# Fitting a nanobody to a Microbacteriaceae helix-turn-helix protein

The chemical problem at this site was how to cover a small greasy patch without leaving its polar rim unsatisfied. The target, a helix-turn-helix protein from Microbacteriaceae, offered nonpolar side chains on a helix and a neighboring strand, with acidic and basic residues close by. A nanobody had to accommodate both kinds of surface.

Target sequence: MTTTIRVGKFRDLGAIIKAVRESRGIRQEDLAEQLAMSRNYLQDLEKGKPTLYITRLFRAMNVLGITVSVTYTLKREIHPPAERPEAPEAIDRD

Starting nanobody: DVQLVESGGGLVQPGGSLRLSCAASESIAGIAILAWYRQGPGEQRELVAVIFSSGSTNYADSVKGRFTISRDNAKNMVYLLMSNLRPEDTAVYYCNRLAYRPWGQGTQVTVSS

Computed backbone of the complex, before any changes:
Amino acid sequence: MTTTIRVGKFRDLGAIIKAVRESRGIRQEDLAEQLAMSRNYLQDLEKGKPTLYITRLFRAMNVLGITVSVTYTLKREIHPPAERPEAPEAIDRD
Amino acid sequence: DVQLVESGGGLVQPGGSLRLSCAASESIAGIAILAWYRQGPGEQRELVAVIFSSGSTNYADSVKGRFTISRDNAKNMVYLLMSNLRPEDTAVYYCNRLAYRPWGQGTQVTVSS
Repeated sequence: MTTTIRVGKFRDLGAIIKAVRESRGIRQEDLAEQLAMSRNYLQDLEKGKPTLYITRLFRAMNVLGITVSVTYTLKREIHPPAERPEAPEAIDRD
Repeated sequence: DVQLVESGGGLVQPGGSLRLSCAASESIAGIAILAWYRQGPGEQRELVAVIFSSGSTNYADSVKGRFTISRDNAKNMVYLLMSNLRPEDTAVYYCNRLAYRPWGQGTQVTVSS
């Protein structure tokens, strides 16, 4: 299922990231580890806490009437009972 | 786990209006994105409208200007106000968060044809 959503605020982009992560059954800590970032940093990203650079980027785009659209595929399934057991420790602290 | 129950569907004439309701079993204040979907006969389920916790909304092109999504965090409710209904709006309507969740039973909207 492909979905396109227009984003006028960086905060809403973070919300989409969270929604897509959750729809795929990926825990926040597991995604943070995959991306080589702290869980707190990923949490701030999903809450839409922008850096100054990002704030200025969105300001410039909004003033110029430039819109951003995000297209993503949402999996329609609900977590099948055993989908995650294979890899939980493979990516951890080891 | 938040359960979402849809209601307010019914039979309506073309050009008519309905308001769908979605009651949540727990607080929705922390849910960043809530949405209405629909599935017509023999069709895939499609996204109709989204509302972010920021208040931002998005609509499918087929319903822009006719449908309004809203959320009432105090009542744990999500609404879809549908105006100027058309036969092609006939579908089962579902409320859900964008995060993984089982689908509810939905609520049937039939625009007479």

All structures and outcomes here reflect a model's predictions, not laboratory measurements. Numbering runs sequentially along each chain, without an antibody numbering scheme. Every swap was made in the nanobody and judged against the parent sequence, meaning the best design up to that point.

## F52Y

The first variant added a hydroxyl to Phe52, a CDR2 residue that lay against the target's Ile5, Asp12, Ala15 and Ile16. The calculation disfavored it. Tyrosine touched the same residues and gained no hydrogen bond, so the likely cost was placing a polar group in mostly nonpolar surroundings without a partner.

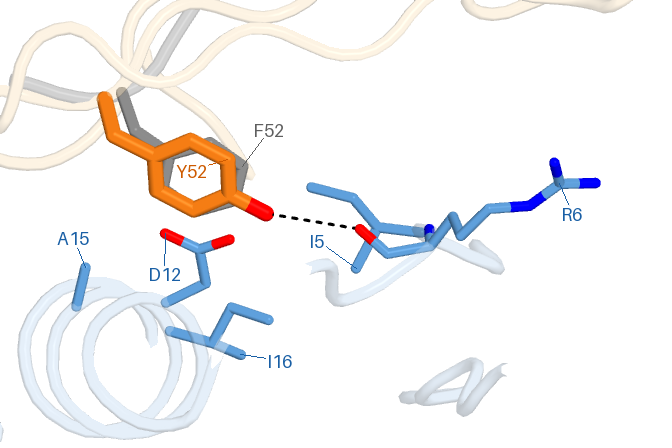
F52Y beside target Ile5, Asp12, Ala15 and Ile16, with the old side chain gray, the new one orange and target residues blue. These views use one predicted model apiece and draw its polar contacts as dashes; some don't hold up in repeat predictions, and the text doesn't count them.

## S56H

Ser56 in CDR2, which hydrogen-bonded to the target's Asp12, became histidine. This swap was expected to reduce affinity. Histidine kept the bond, but the pose moved and the nanobody's Ser54 lost touch with target Arg11. The ring may have been too bulky to serve Asp12 without displacing its neighbors.

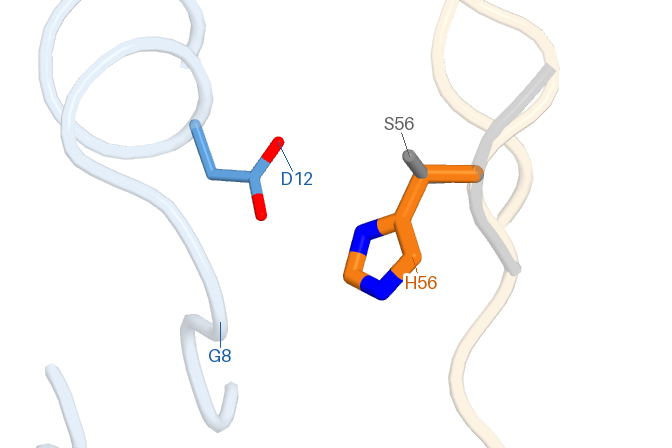
S56H near target Gly8 and Asp12, with the old binder laid onto the new pose.

## A99K

Lysine replaced Ala99 in CDR3, which only grazed the target's Ala19 and Ser23. The variant was disfavored by the calculation. Lys99 formed a salt bridge with target Glu22, but the nanobody shifted and its Arg97 lost its own bridge to that glutamate. The extra charge apparently just traded one ion pair for another.

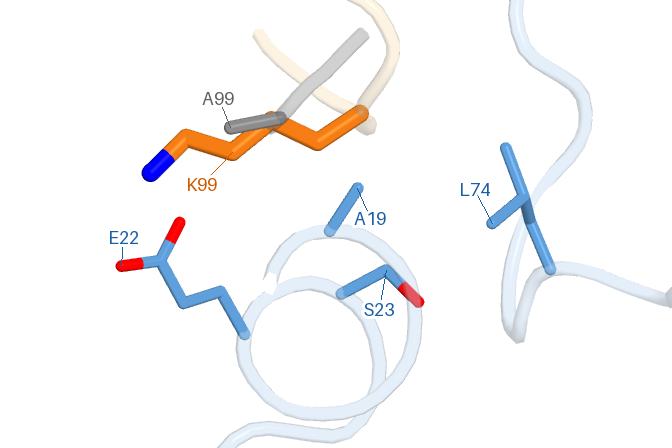
A99K with target Ala19, Glu22, Ser23 and Leu74, the old binder overlaid on the new pose.

## Y100E

Tyr100 in CDR3 had no consistent target contact when it was swapped for glutamate. Predicted affinity fell. In an altered pose, Glu100 rested against target Ser23, Lys75 and Arg76, yet formed no salt bridge with either basic residue. Bringing a carboxylate to the interface without pairing it may have cost more than those contacts returned.

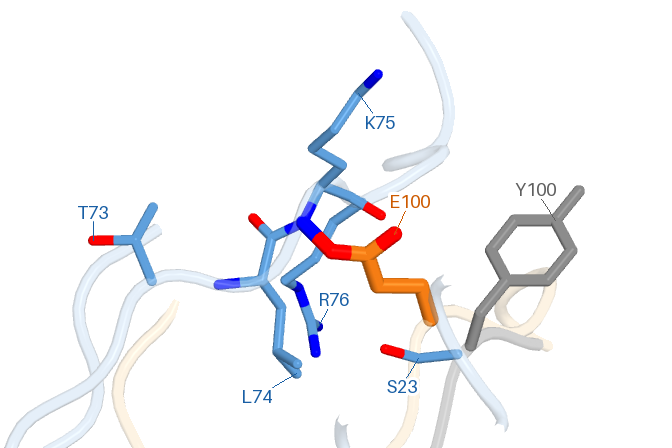
Y100E near target Ser23, Lys75 and Arg76, with the old binder placed on the new pose.

## S54T

Threonine added a methyl group at Ser54 in CDR2, which touched the target's Arg11 and hydrogen-bonded to Asp12. The calculation favored this variant, and it became the parent sequence.

Thr54 kept the Asp12 bond, nestled against target Lys9, Arg11 and Asp12, and made a backbone hydrogen bond to Lys9. As the pose adjusted, the nanobody's Ala99 gained a backbone bond to target Ser23 and its Arg101 paired with Glu77, although Phe52 left Ala15. The methyl probably improved the fit while preserving the useful hydroxyl, and the distant gains may have helped too.

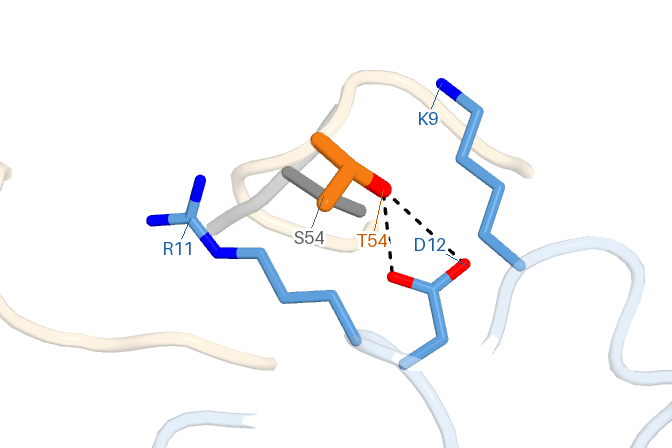
S54T among target Lys9, Arg11 and Asp12.

## R101K

Arg101 in CDR3, now salt-bridged to the target's Glu77, was changed to lysine. The swap was expected to reduce affinity. Lys101 merely brushed target Ser23, and the Glu77 bridge disappeared along with the Ala99 backbone bond, while the nanobody's Leu98 picked up target Ala19. Lysine had the same charge but seemingly lacked the reach or geometry to hold that bridge.

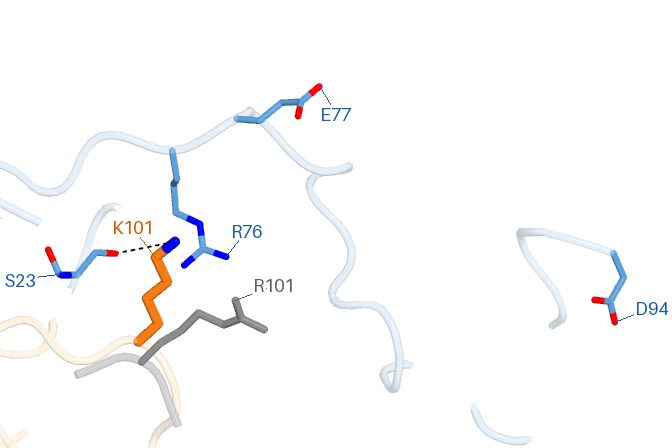
R101K with target Ser23, Arg76, Glu77 and Asp94.

## F52Y with Thr54 present

Tyrosine was tried again at Phe52, which in this parent sequence contacted target Ile5, Asp12 and Ile16. The calculation strongly disfavored it. The model could not place the nanobody with confidence, so there were no reliable new contacts to interpret. The result was consistent with the earlier suggestion that this spot tolerated a hydroxyl poorly.

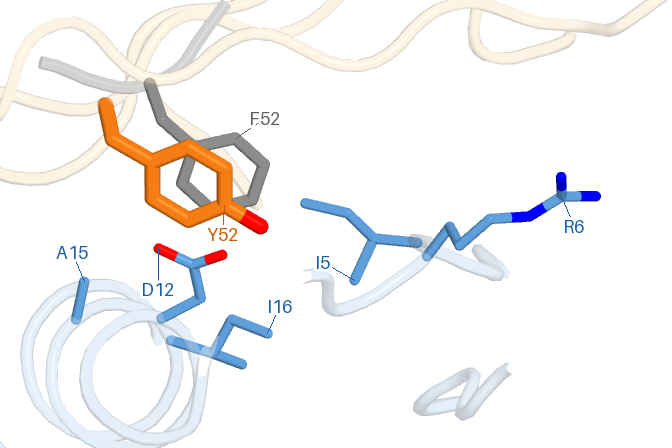
F52Y in the Thr54 background, near target Ile5, Asp12, Ala15 and Ile16.

## A32Y

Ala32 in CDR1, in faint contact with the target's Ala15, was enlarged to tyrosine. A large drop in affinity was predicted. Tyr32 lay against target Arg11 and Ala15 and hydrogen-bonded to Arg11, and the nanobody's Ala99 reached Leu74. However, the shifted pose lost the backbone bonds to target Lys9 and Ser23 and the bridge to Glu77. The big ring probably made room for itself at the expense of the wider interface.

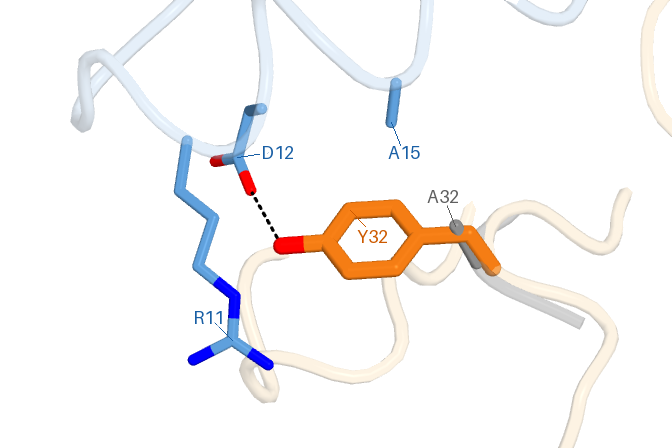
A32Y next to target Arg11, Asp12 and Ala15.

## A99H

Histidine went in at Ala99, whose backbone was hydrogen-bonded to the target's Ser23. This swap was expected to enhance affinity and was carried forward with Thr54.

His99 reached the target's strand residues Tyr72 and Leu74, touching both and hydrogen-bonding to Tyr72. The pose moved, returning the nanobody's Phe52 to target Ala15 while drawing Leu98 off Ile5. Imidazole likely suited this spot because it offered both a flat packing surface and a polar nitrogen.

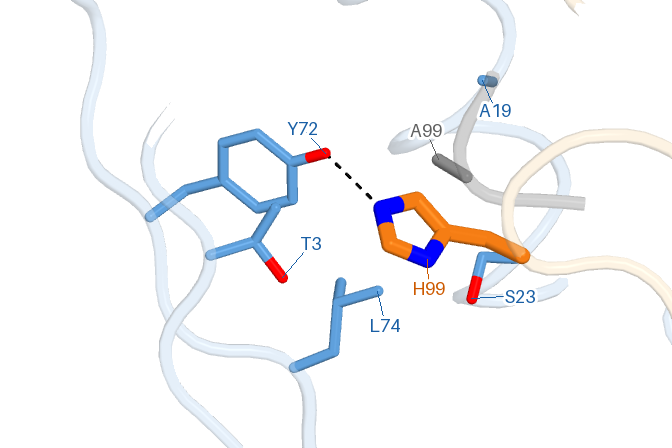
A99H with target Thr3, Ala19, Ser23, Tyr72 and Leu74.

## H99M

Methionine then replaced His99, with its contacts to target Tyr72 and Leu74 and its hydrogen bond to Tyr72. The variant was disfavored by the calculation. In a shifted pose, Met99 touched both residues and spread onto target Ala19, Val20 and Ser23, but made no hydrogen bond. Broader greasy contact apparently could not replace a directional polar one.

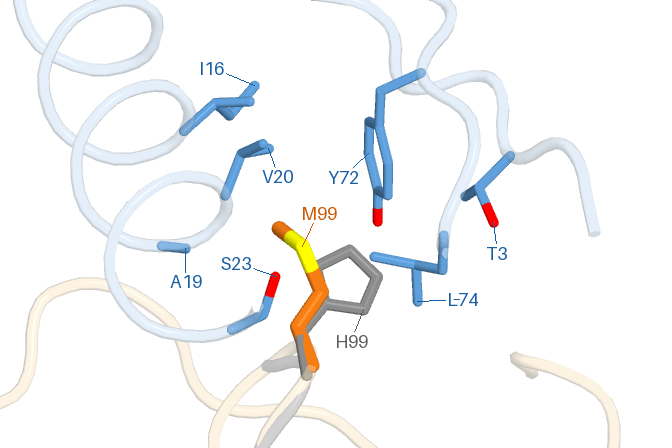
H99M among target Ala19, Val20, Ser23, Tyr72 and Leu74.

## S56T

Ser56, still hydrogen-bonded to the target's Asp12, was swapped for threonine. The calculation favored the change, so Thr56 joined Thr54 and His99 in the parent sequence.

Thr56 retained the bond and settled against the target's loop at Val7 and Gly8, although the accompanying movement cost Thr54 its backbone bond to Lys9. Unlike the histidine ring tried earlier, a methyl seemed small enough to add packing while keeping a hydroxyl on Asp12.

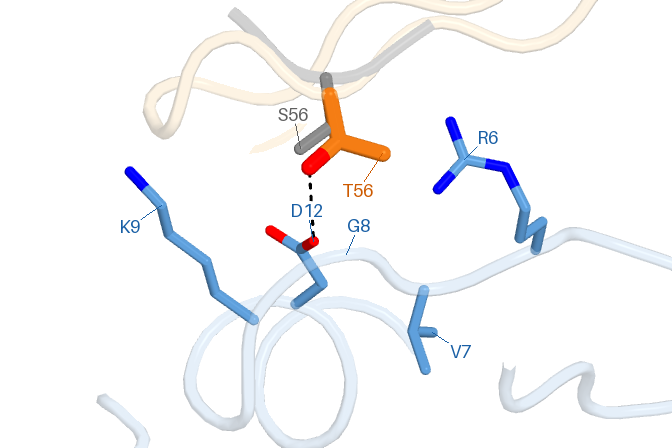
S56T beside target Val7, Gly8 and Asp12.

## A29S

Ala29 in CDR1, which had no persistent contact with the target, became serine. Predicted affinity was essentially unchanged, and the parent sequence was kept. The pose shifted, but Ser29 found no steady partner either, suggesting that this position lay outside the working interface.

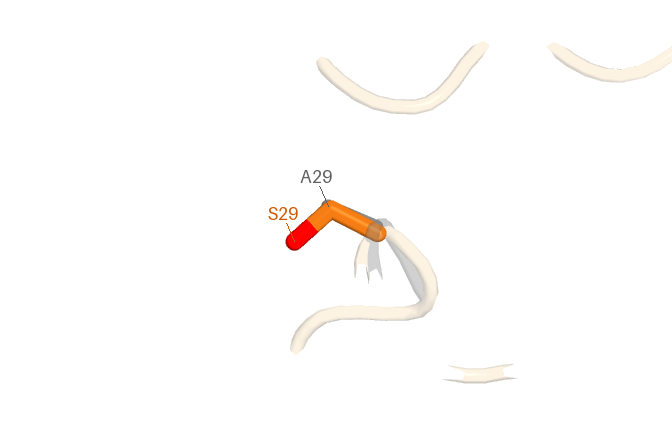
A29S with the old binder laid onto the new pose and no target residue close enough to draw.

## S53I

Isoleucine replaced Ser53, a CDR2 residue that also lacked a stable target contact. The calculation was indifferent, and the swap was not retained. Ile53 did lean on the target's Arg11, but touching a flexible, charged side chain at the rim probably offered little.

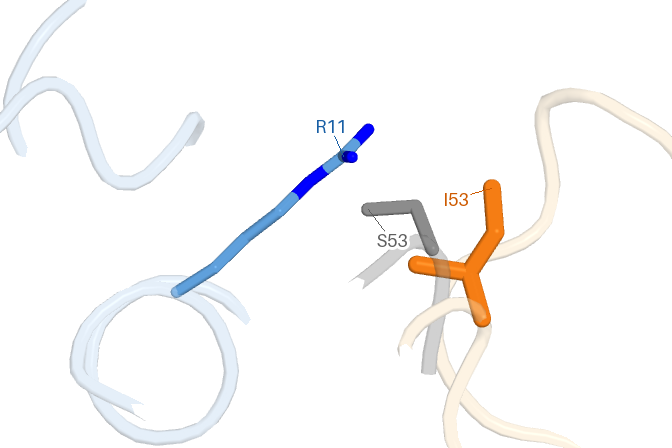
S53I alongside target Arg11.

## R101K with His99 and Thr56 present

Lysine was retried at Arg101, which by now only skimmed the target's Glu77. This time no clear change in affinity was predicted, and arginine stayed. Lys101 was just as marginal, though the nanobody's Tyr100 lost its contact and hydrogen bond with target Glu22. The contrast with the earlier attempt suggested that arginine mattered chiefly when it held a salt bridge.

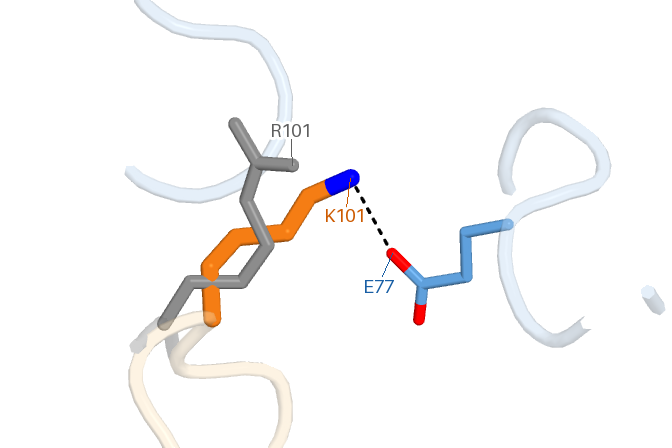
R101K near target Glu77.

## Y100R

Arginine took the place of Tyr100, which in this parent sequence touched and hydrogen-bonded to the target's Glu22. The calculation disfavored it. Arg100 made a salt bridge to Glu22, but the pose changed: Leu98 met target Ala19, and His99 met target Met1 while losing its hold on Tyr72. An exposed ion pair was probably poor compensation for that loss.

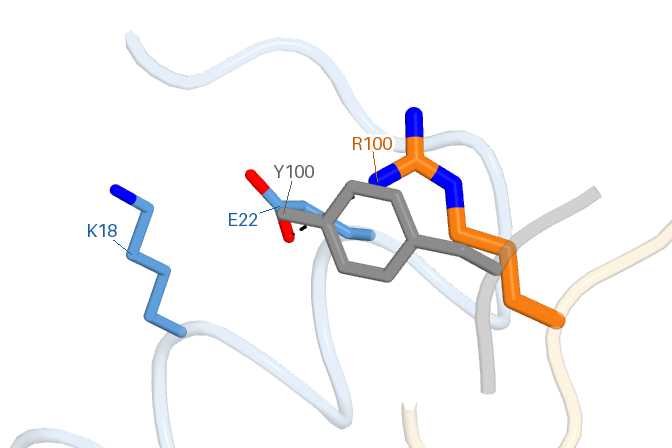
Y100R with target Lys18 and Glu22.

## H99L

Leucine was tried at His99, which now contacted target Thr3, Tyr72 and Leu74 and hydrogen-bonded to Tyr72. This was expected to reduce affinity. The nanobody shifted, and Leu99 touched target Ala19, Val20, Ser23, Tyr72 and Leu74, just as methionine had. The missing hydrogen bond was again a plausible cause.

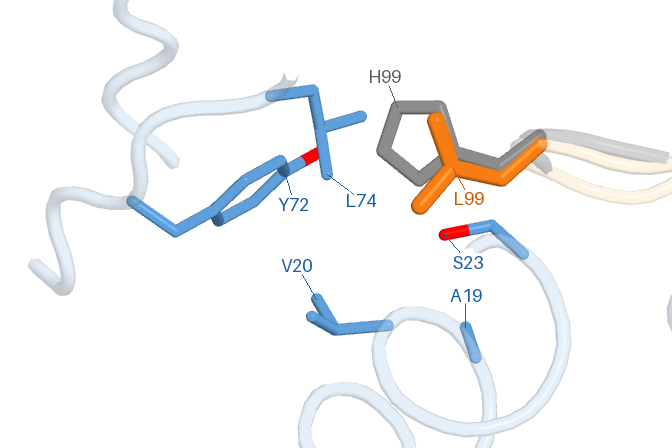
H99L among target Ala19, Val20, Ser23, Tyr72 and Leu74, the old binder overlaid on the new pose.

## F52R

Phe52, seated against the target's Ile5, Asp12, Ala15 and Ile16, was swapped for arginine. The variant was heavily disfavored by the calculation, and no trustworthy binding arrangement emerged. Even with Asp12 nearby, putting a charge on this largely hydrophobic patch probably undermined the center of the interface.

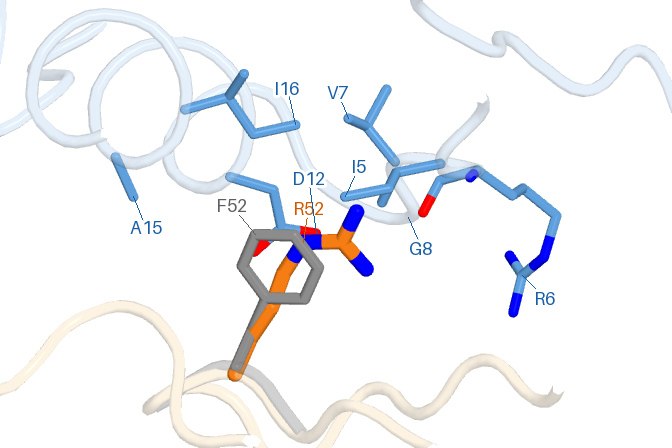
F52R near target Ile5, Asp12, Ala15 and Ile16, with the variant laid onto the earlier design's pose.

## H99F

Phenylalanine replaced His99, the residue touching target Thr3 and Leu74 and bonded to Tyr72. Predicted affinity dropped sharply. In a changed pose, Phe99 contacted target Thr3, Ala19, Val20 and Tyr72, but had neither the hydrogen bond nor the Leu74 contact. Aromaticity alone seemed insufficient, and the larger, rigid ring may have fitted less readily than leucine or methionine.

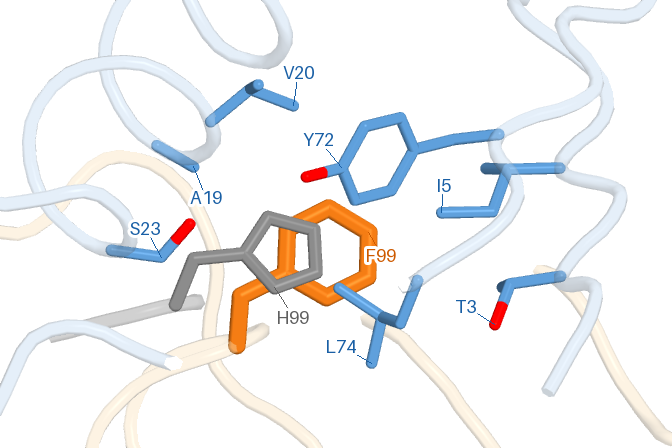
H99F with target Thr3, Ala19, Val20, Tyr72 and Leu74.

## The resulting design and what the predictions favored

The best design overall carried S54T, S56T and A99H. The calculation favored it over the start by a wide margin and modelled its interface with confidence.

Final nanobody: DVQLVESGGGLVQPGGSLRLSCAASESIAGIAILAWYRQGPGEQRELVAVIFSTGTTNYADSVKGRFTISRDNAKNMVYLLMSNLRPEDTAVYYCNRLHYRPWGQGTQVTVSS

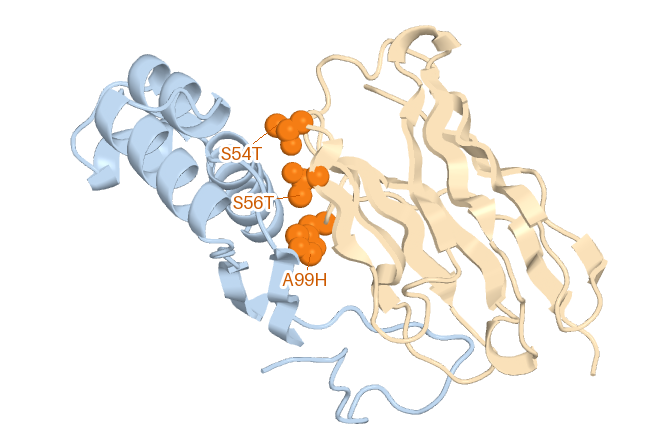
The whole final complex, with the target pale blue, the binder pale orange and side chains that differ from the start as orange spheres.

The predictions favored a nonpolar center, with the nanobody's Phe52 covering target Ile5, Ala15 and Ile16, flanked by Ile33 and Leu98. Around target Asp12 they favored small hydroxyl side chains, with threonine at nanobody positions 54 and 56 supplying both hydrogen bonds and close packing. The nanobody's Thr57 and Asn58 also bonded to target Arg6, and its framework Arg45 touched His79, though those positions were never varied.

In CDR3, the preferred residue at 99 was histidine, which could both lie against target Thr3, Tyr72 and Leu74 and hydrogen-bond to Tyr72. Tyrosine at 100, which ended up bonded to target Glu22, was favored over either charged replacement.

The choices to avoid, by these predictions, were a hydroxyl or charge at 52, a bulky ring at 32 or 56, and lysine or a large, purely nonpolar side chain at 99. New salt bridges to Glu22 did not pay off when they displaced existing bonds. The favored swaps added packing while keeping or creating a hydrogen bond.